The target was TsaE, a tRNA threonylcarbamoyladenosine biosynthesis protein from a Rhodospirillaceae bacterium. Its binding site was a largely helical surface, with small and nonpolar side chains bordered by charged residues and loops.

Target sequence: MIELPDEAATCTFAACLASEAVAGDIIGLSGNLGVGKTVFARAFIRTLTRPDEVVPSPTFTLMQHYDSPRLAVYHYDLYRVESDNEVEELGFDDAMANAVSLIEWPERASVPQTEQRLDILIKEVYGACAEKRHLKINVGEGWSKRFQSILAVFEATAND

Starting nanobody (VHH) sequence: QVQLQESGGGLVQAGGSLRLSCAASGNTSSLLYMGWYRQAPGKEREFVAAIFGFVLTKYADSVKGRFTISRDNAKNTVYLQMNSLKPEDTAVYYCASGLGSYWGQGTQVTVSS

Here is the predicted structure of the unmutated complex.
Amino acid sequence: MIELPDEAATCTFAACLASEAVAGDIIGLSGNLGVGKTVFARAFIRTLTRPDEVVPSPTFTLMQHYDSPRLAVYHYDLYRVESDNEVEELGFDDAMANAVSLIEWPERASVPQTEQRLDILIKEVYGACAEKRHLKINVGEGWSKRFQSILAVFEATAND
Amino acid sequence: QVQLQESGGGLVQAGGSLRLSCAASGNTSSLLYMGWYRQAPGKEREFVAAIFGFVLTKYADSVKGRFTISRDNAKNTVYLQMNSLKPEDTAVYYCASGLGSYWGQGTQVTVSS
Repeated sequence: MIELPDEAATCTFAACLASEAVAGDIIGLSGNLGVGKTVFARAFIRTLTRPDEVVPSPTFTLMQHYDSPRLAVYHYDLYRVESDNEVEELGFDDAMANAVSLIEWPERASVPQTEQRLDILIKEVYGACAEKRHLKINVGEGWSKRFQSILAVFEATAND
Repeated sequence: QVQLQESGGGLVQAGGSLRLSCAASGNTSSLLYMGWYRQAPGKEREFVAAIFGFVLTKYADSVKGRFTISRDNAKNTVYLQMNSLKPEDTAVYYCASGLGSYWGQGTQVTVSS
């Protein structure tokens, strides 16, 4: 369980993850509508691309692609997906070979289970300030070493 | 693999300024995180400032408004501009990269009253 006291902490955690991401990584973002999945994704993508990158949630397009010098990002939003057939057309195999995949609402489909998978559940905190969140994270084996470095830097940089 | 070299430390009077530099060399093409830490005598090393890619900067509360981190894309160099220095800022300042996998040797900053 990781505590995010505000939106700035969400952005910092996303930046830490982006700093360690490699091709083939799959990051699932779960949580209620409006909980901060797209805020997370935007911070992640902007760390790799540029400060003013426009990053909407691809709710209707299902996917958006972002190039960067170090690592491309495929940003998915599966909120409206009703069957695995819709997801098969998105080309996860190509994305996995060359990019990191950020997937909002990964539970809506059969997203590949690999060692490079990391799943984040973002939860609002009842009775706390509106921006406070808790994270529950399932860390795939391909992330375990990197995740320890991410936690150490996040704890050092968040909340000062 | 990656080597970090700090410079710019020294002795300065309270209220003065210094600019620290951290030059990265070696296999630097993938480095997005660059950070500054400091360690005063008898204390644990503490976070000072960090920059993620070219976008997000973070500062410890004790230095906000006085210190500024910046980055020169072409030189793989990060800077820490330290203004309004206080005796409490006296420490060895370390540069870090790779989310803590690479550390410099440190540069001494001494602020006299």

Residues were numbered sequentially along each chain, without an antibody numbering scheme. All complexes were modelled, and all binding outcomes were predictions rather than measurements.

In the starting model, the binder's Leu32 and Tyr33 in CDR1, Phe52 in CDR2 and Leu99 in CDR3 lay against the target's helices around Cys16, Ser19 and Val153. Each variant was compared with the parent sequence, meaning the best design at that point.

The glycine 100 to methionine substitution in CDR3 enhanced predicted affinity for the target. Glycine had made no lasting contact, whereas methionine rested against the target's Ala152 and Val153. Covering this nonpolar patch probably outweighed the loss of contact between the binder's Phe52 and target Val153. The change was carried forward.

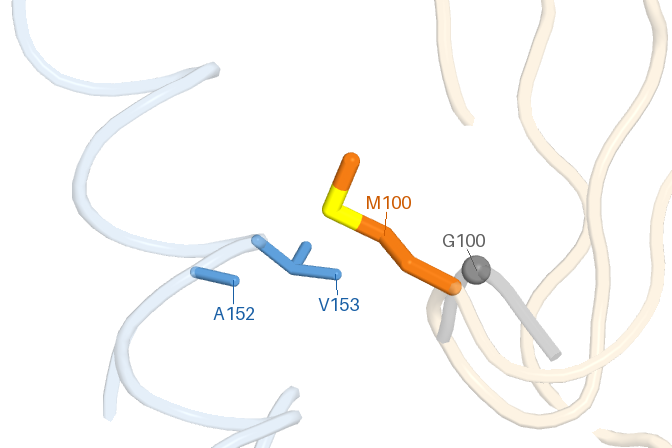
Glycine 100 to methionine, with the old residue in gray, the new side chain in orange and target residues Ala152 and Val153 in blue. In every panel, a dashed line is a polar contact in that particular model; the description keeps to bonds found in a majority of the models.

When leucine 32 was changed to tyrosine in CDR1, predicted binding went down. Leucine had touched the target's Ser19, Leu48 and Arg70, and tyrosine lost Ser19, although the binder's Phe52 regained target Val153. The flat, larger ring may have fitted this spot less well than a branched aliphatic chain. Leucine stayed.

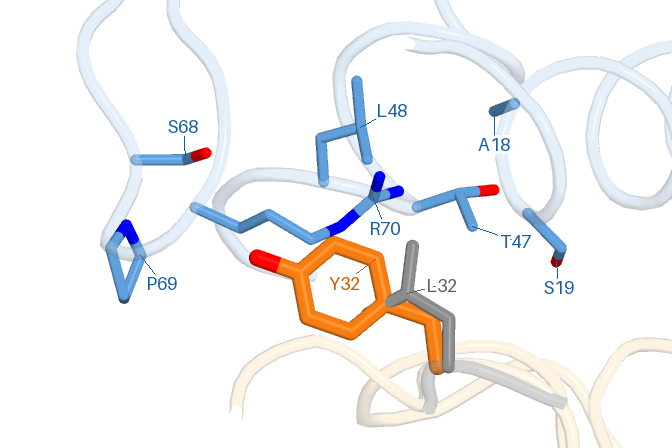
Leucine 32 to tyrosine, with target residues including Ser19, Leu48 and Arg70.

The outcome of serine 30 to threonine in CDR1 was no real change in predicted binding. Both residues hydrogen-bonded to the target's Arg70 through their backbone, which plausibly left the extra methyl group with little to do. The change was not kept.

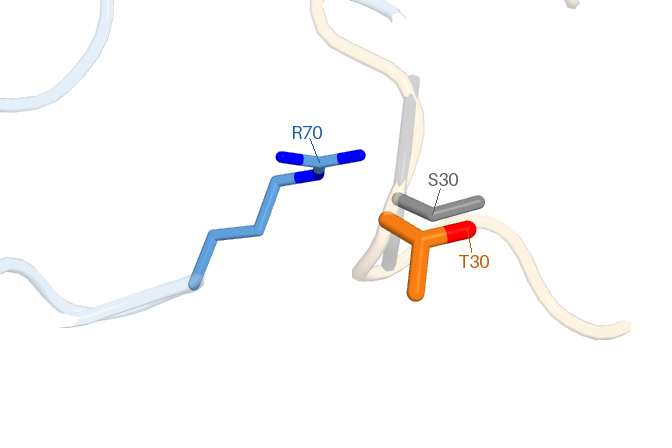
Serine 30 to threonine, with target Arg70.

Phenylalanine 52 to leucine in CDR2 gave what was predicted to be a far poorer binder than the parent sequence. The ring had lain against the target's Ala15 and Cys16, and the variant could not be placed reliably on the target. The broad aromatic face may have helped seat the binder, but there were no dependable new contacts to compare. Phenylalanine was retained.

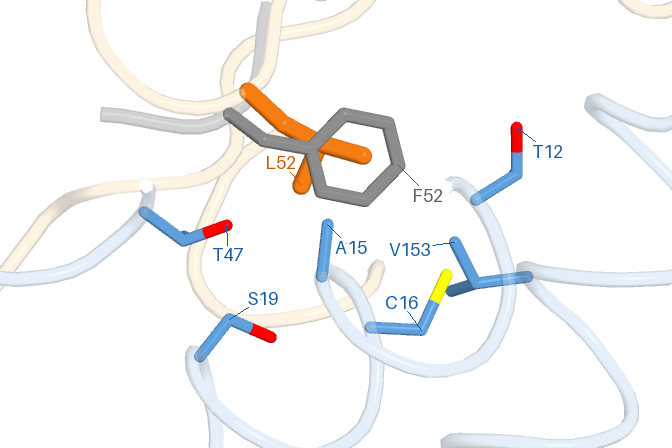
Phenylalanine 52 to leucine, with target residues including Ala15, Cys16 and Val153.

With phenylalanine 52 changed to tyrosine, the binder was expected to bind worse. Tyrosine kept the target's Ala15 and Cys16 and added Thr12, while the backbone of binder Ser29 gained a hydrogen bond to target Arg70. These gains did not explain the decline, though placing a hydroxyl in mostly nonpolar surroundings may have carried a desolvation cost. The parent sequence stood.

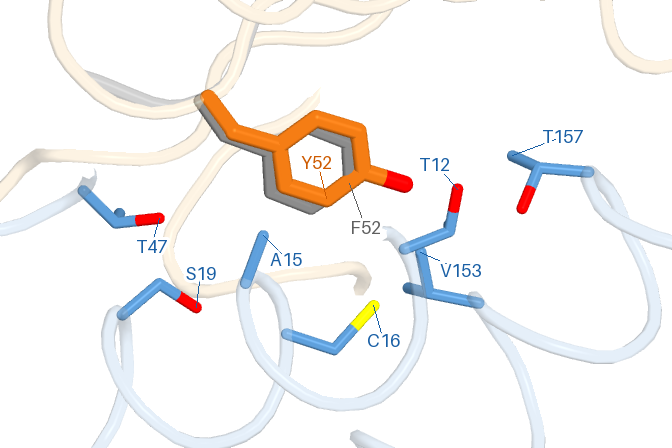
Phenylalanine 52 to tyrosine, with target residues including Thr12, Ala15 and Cys16.

The serine 101 to arginine substitution in CDR3 enhanced computed affinity. Serine had only grazed the target's Ser149, while arginine formed a salt bridge with its Glu20. A long, positively charged side chain apparently suited this acidic part of the site, and Arg101 joined the parent sequence.

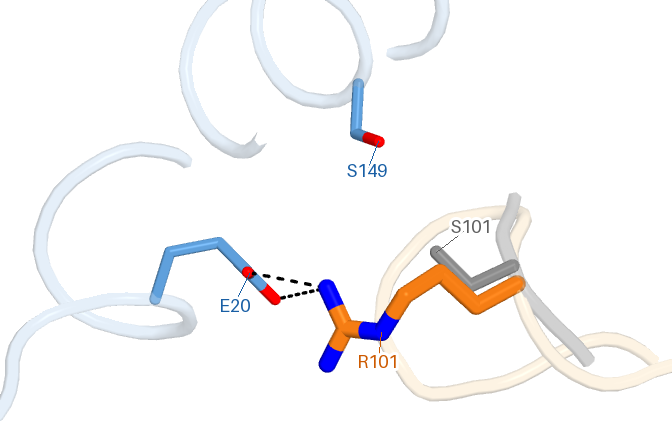
Serine 101 to arginine, with target Glu20 and Ser149.

When leucine 99 was changed to tryptophan in CDR3, predicted binding fell steeply. Leucine had nestled among the target's Glu20, Ser149, Ile150 and Val153, but the tryptophan variant yielded no trustworthy arrangement of the complex. The rigid indole was probably too bulky for the space between the helices. The change was dropped.

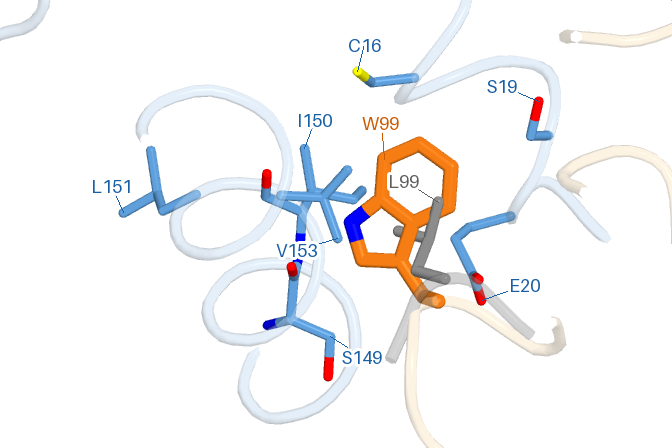
Leucine 99 to tryptophan, with target residues including Glu20, Ser149, Ile150 and Val153.

The outcome of glycine 53 to alanine in CDR2 was a loss of predicted binding. Each residue made only glancing contact with the target's Thr47, so the contacts offered no explanation. The loop may have needed a backbone shape that glycine adopts more easily. Glycine remained.

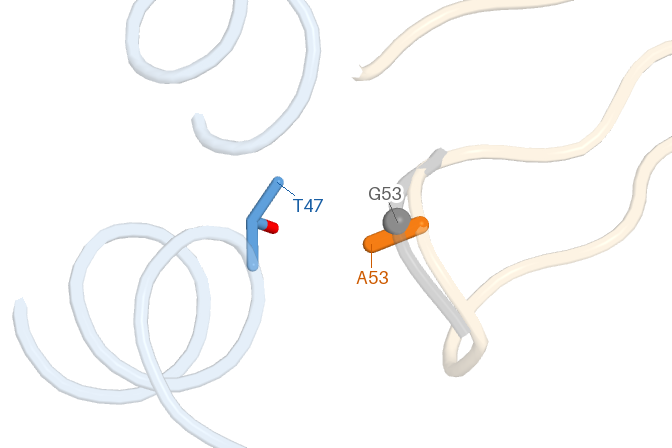
Glycine 53 to alanine, with target Thr47.

Leucine 99 to methionine gave a better predicted binder than the parent sequence. Methionine preserved leucine's contacts with the target's Glu20, Ser149, Ile150 and Val153 and also reached Cys16, while the binder's Phe52 again met target Val153. A flexible, unbranched chain could presumably extend into a space that did not accommodate tryptophan. Met99 was carried forward.

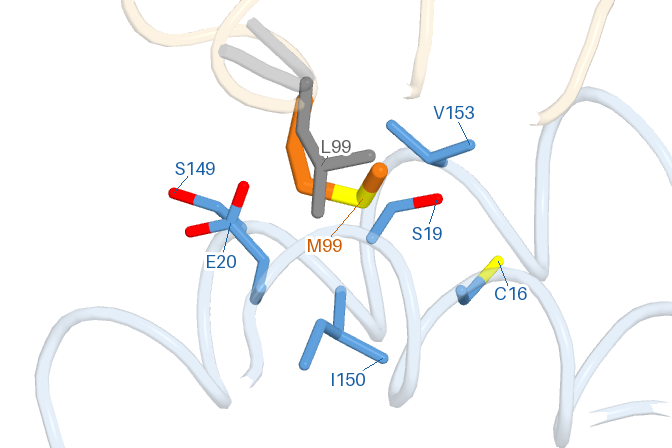
Leucine 99 to methionine, with target residues including Cys16, Glu20, Ile150 and Val153.

With tyrosine 33 changed to glutamine in CDR1, the binder was expected to bind far worse. Tyrosine had leaned on the target's Val153, whereas glutamine merely brushed that residue and target Ser19. A new contact between binder Lys58 and target Thr157 apparently could not make up for losing the ring's cover over a nonpolar side chain. Tyrosine was kept.

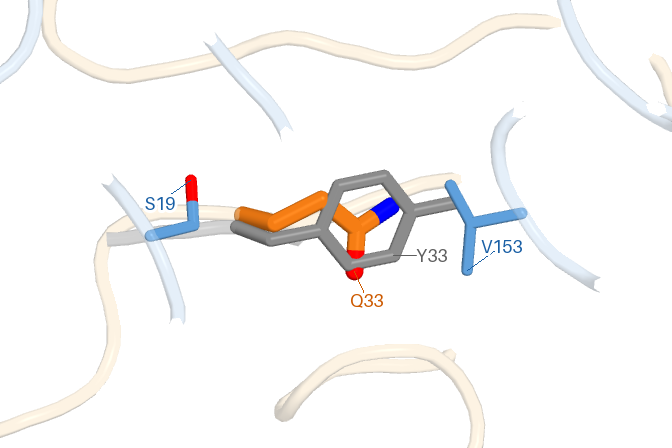
Tyrosine 33 to glutamine, with target Ser19 and Val153.

The valine 55 to alanine substitution in CDR2 enhanced modelled affinity. Alanine kept valine's contact with the target's Pro51 and added Arg46. Next to it, the binder's Phe54 gained a hydrogen bond from its backbone to that of target Thr47, along with contact with target Leu48. The smaller side chain seemed to let the loop settle closer, and Ala55 entered the parent sequence.

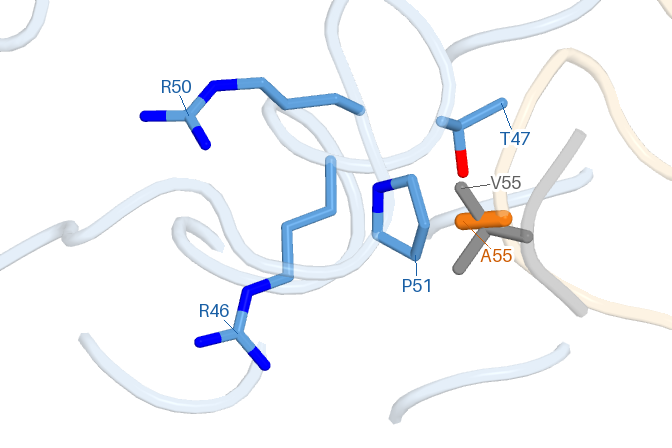
Valine 55 to alanine, with target Arg46, Thr47, Arg50 and Pro51.

When serine 30 was changed to threonine in this newer parent sequence, predicted binding stayed put, as it had before. This time both residues only skimmed the target's Ser19 and Arg70, consistent with a peripheral position. Serine stayed.

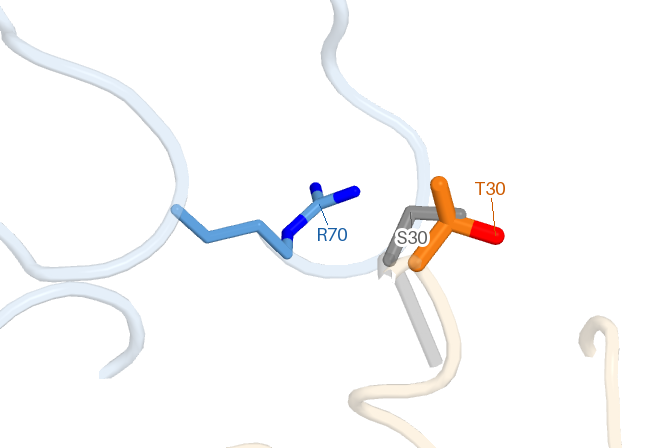
Serine 30 to threonine, shown with the target's Arg70.

The outcome of methionine 100 to proline in CDR3 was a large loss of predicted binding. Proline gave up the target's Ala152 and scarcely reached Val153. In CDR2, Phe54 lost its backbone hydrogen bond to target Thr47, Ala55 left target Arg46, and Leu56 left target Thr12. New contacts of binder Lys58 with target Thr157 and binder Met99 with target Ser19 did not compensate. Proline's short ring and constrained backbone may have both uncovered the patch and shifted the binder. Methionine was retained.

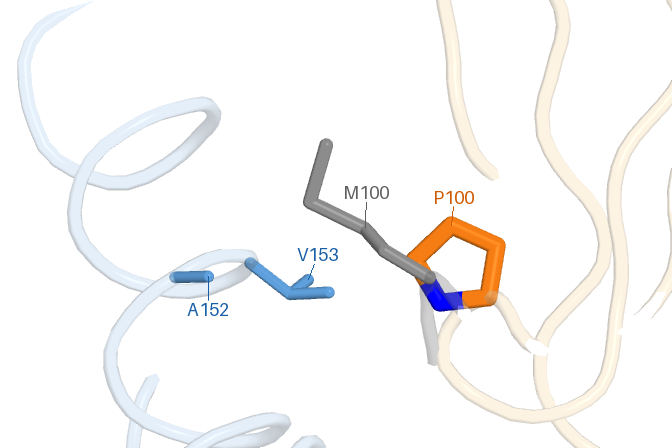
Methionine 100 to proline, with target Ala152 and Val153.

Lysine 58 to histidine in CDR2 produced a far poorer predicted binder than the parent sequence. Lysine had hardly met the target's Thr12 and Thr157, while histidine lay against both and hydrogen-bonded to Thr12, which the binder's Phe52 now also touched. However, binder Phe54 lost its backbone bond to target Thr47 and its contact with target Leu48, and binder Ala55 parted from target Arg46. The local gain may have pulled the loop out of a more valuable position. The change was discarded.

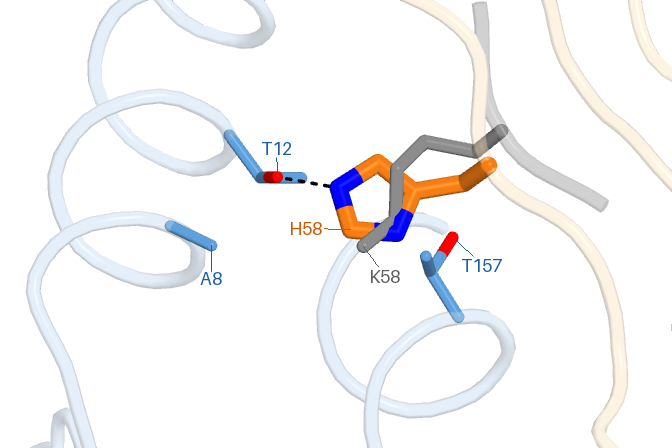
Lysine 58 to histidine, with target Ala8, Thr12 and Thr157.

With phenylalanine 54 changed to tyrosine in CDR2, the binder was expected to bind about equally well. Tyrosine kept the backbone bond to the target's Thr47 and the contacts with its Leu48 and Thr49. It also reached target Pro69, and binder Asp61 met target Asp160, without evident benefit. Either ring seemed adequate, and the parent sequence kept phenylalanine.

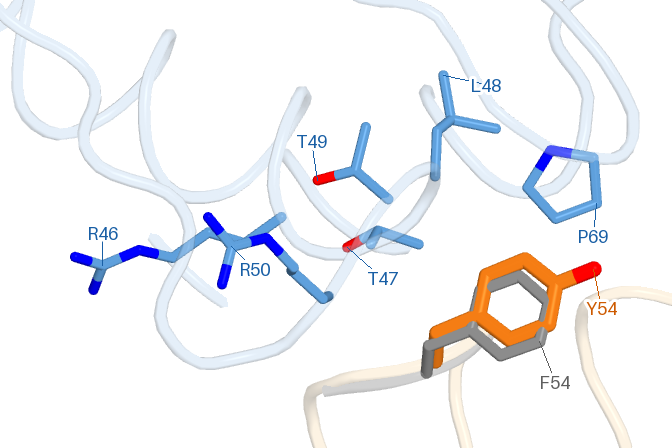
Phenylalanine 54 to tyrosine, with target residues including Thr47, Leu48, Thr49 and Pro69.

The serine 29 to glutamine substitution in CDR1 was about neutral for predicted affinity. Serine's backbone hydrogen bond to the target's Arg70 disappeared and glutamine found no stable partner, while binder Arg101 gained a hydrogen bond to target Ser149. The loss and gain may have cancelled, or both may have mattered little. The change was not adopted.

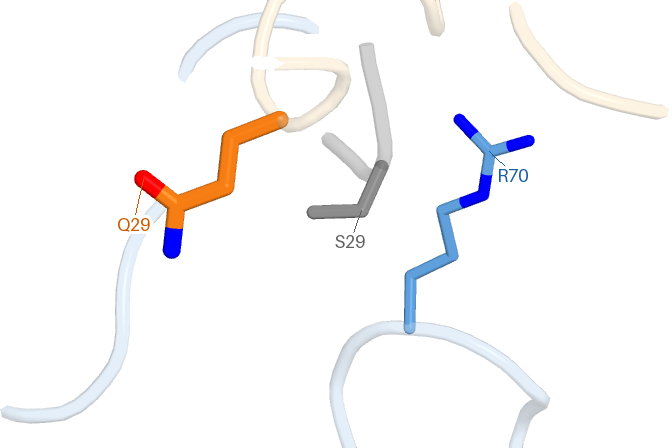
Serine 29 to glutamine, with target Arg70.

When tyrosine 33 was changed to methionine in CDR1, computed binding dropped sharply. Methionine still lay against the target's Val153, as tyrosine had, so the contacts did not account for the drop. Together with the glutamine variant, this suggested that tyrosine's ring or hydroxyl supplied something these flexible chains lacked, perhaps support for the neighbouring loops. Tyrosine remained.

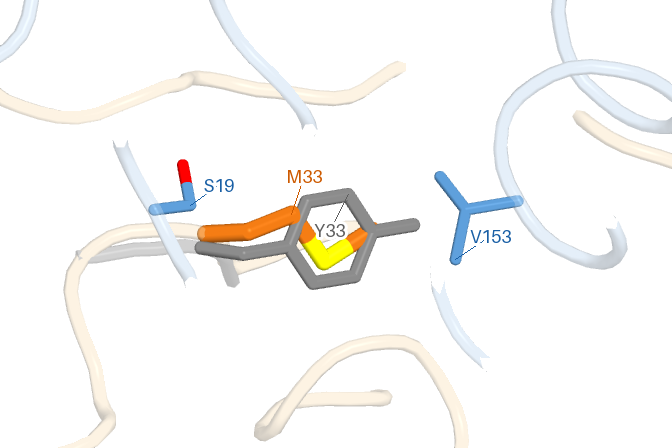
Tyrosine 33 to methionine, with target Ser19 and Val153.

The best design overall combined valine 55 to alanine, leucine 99 to methionine, glycine 100 to methionine and serine 101 to arginine. It was predicted to bind far better than the starting nanobody, and its interface was modelled with confidence.

Final sequence: QVQLQESGGGLVQAGGSLRLSCAASGNTSSLLYMGWYRQAPGKEREFVAAIFGFALTKYADSVKGRFTISRDNAKNTVYLQMNSLKPEDTAVYYCASGMMRYWGQGTQVTVSS

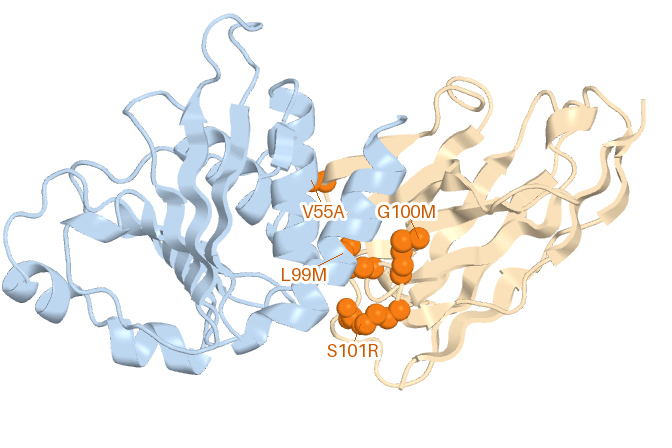
The final complex, with the target in pale blue, the binder in pale orange and the side chains that differ from the start as orange spheres.

For this target, the predictions favored a binder that covered the nonpolar helical surface around the target's Cys16 and Val153 with closely fitting side chains. In CDR3, that meant a flexible hydrophobic residue at 99 to reach between the helices, another at 100 to cover target Ala152 and Val153, and a long, positive residue at 101 to pair with target Glu20. The binder's Tyr33 and Phe52 fared better than every replacement tried, and leucine was preferred to tyrosine at 32. Its Phe47 and Leu56 also contacted the helices but were never varied.

In CDR2, the predictions favored small residues at 53 and 55 around either phenylalanine or tyrosine at 54, with the backbone close enough to hydrogen-bond to target Thr47. Binder positions 29 and 30 tolerated the polar replacements tried but gained nothing from them. The changes to avoid were tryptophan at 99, proline at 100, glutamine or methionine at 33, leucine or tyrosine at 52, alanine at 53 and histidine at 58. Added contacts alone did not ensure better predicted binding, and the favored designs kept CDR3 on the helices while CDR2 stayed seated along the target's Arg46 to Pro51.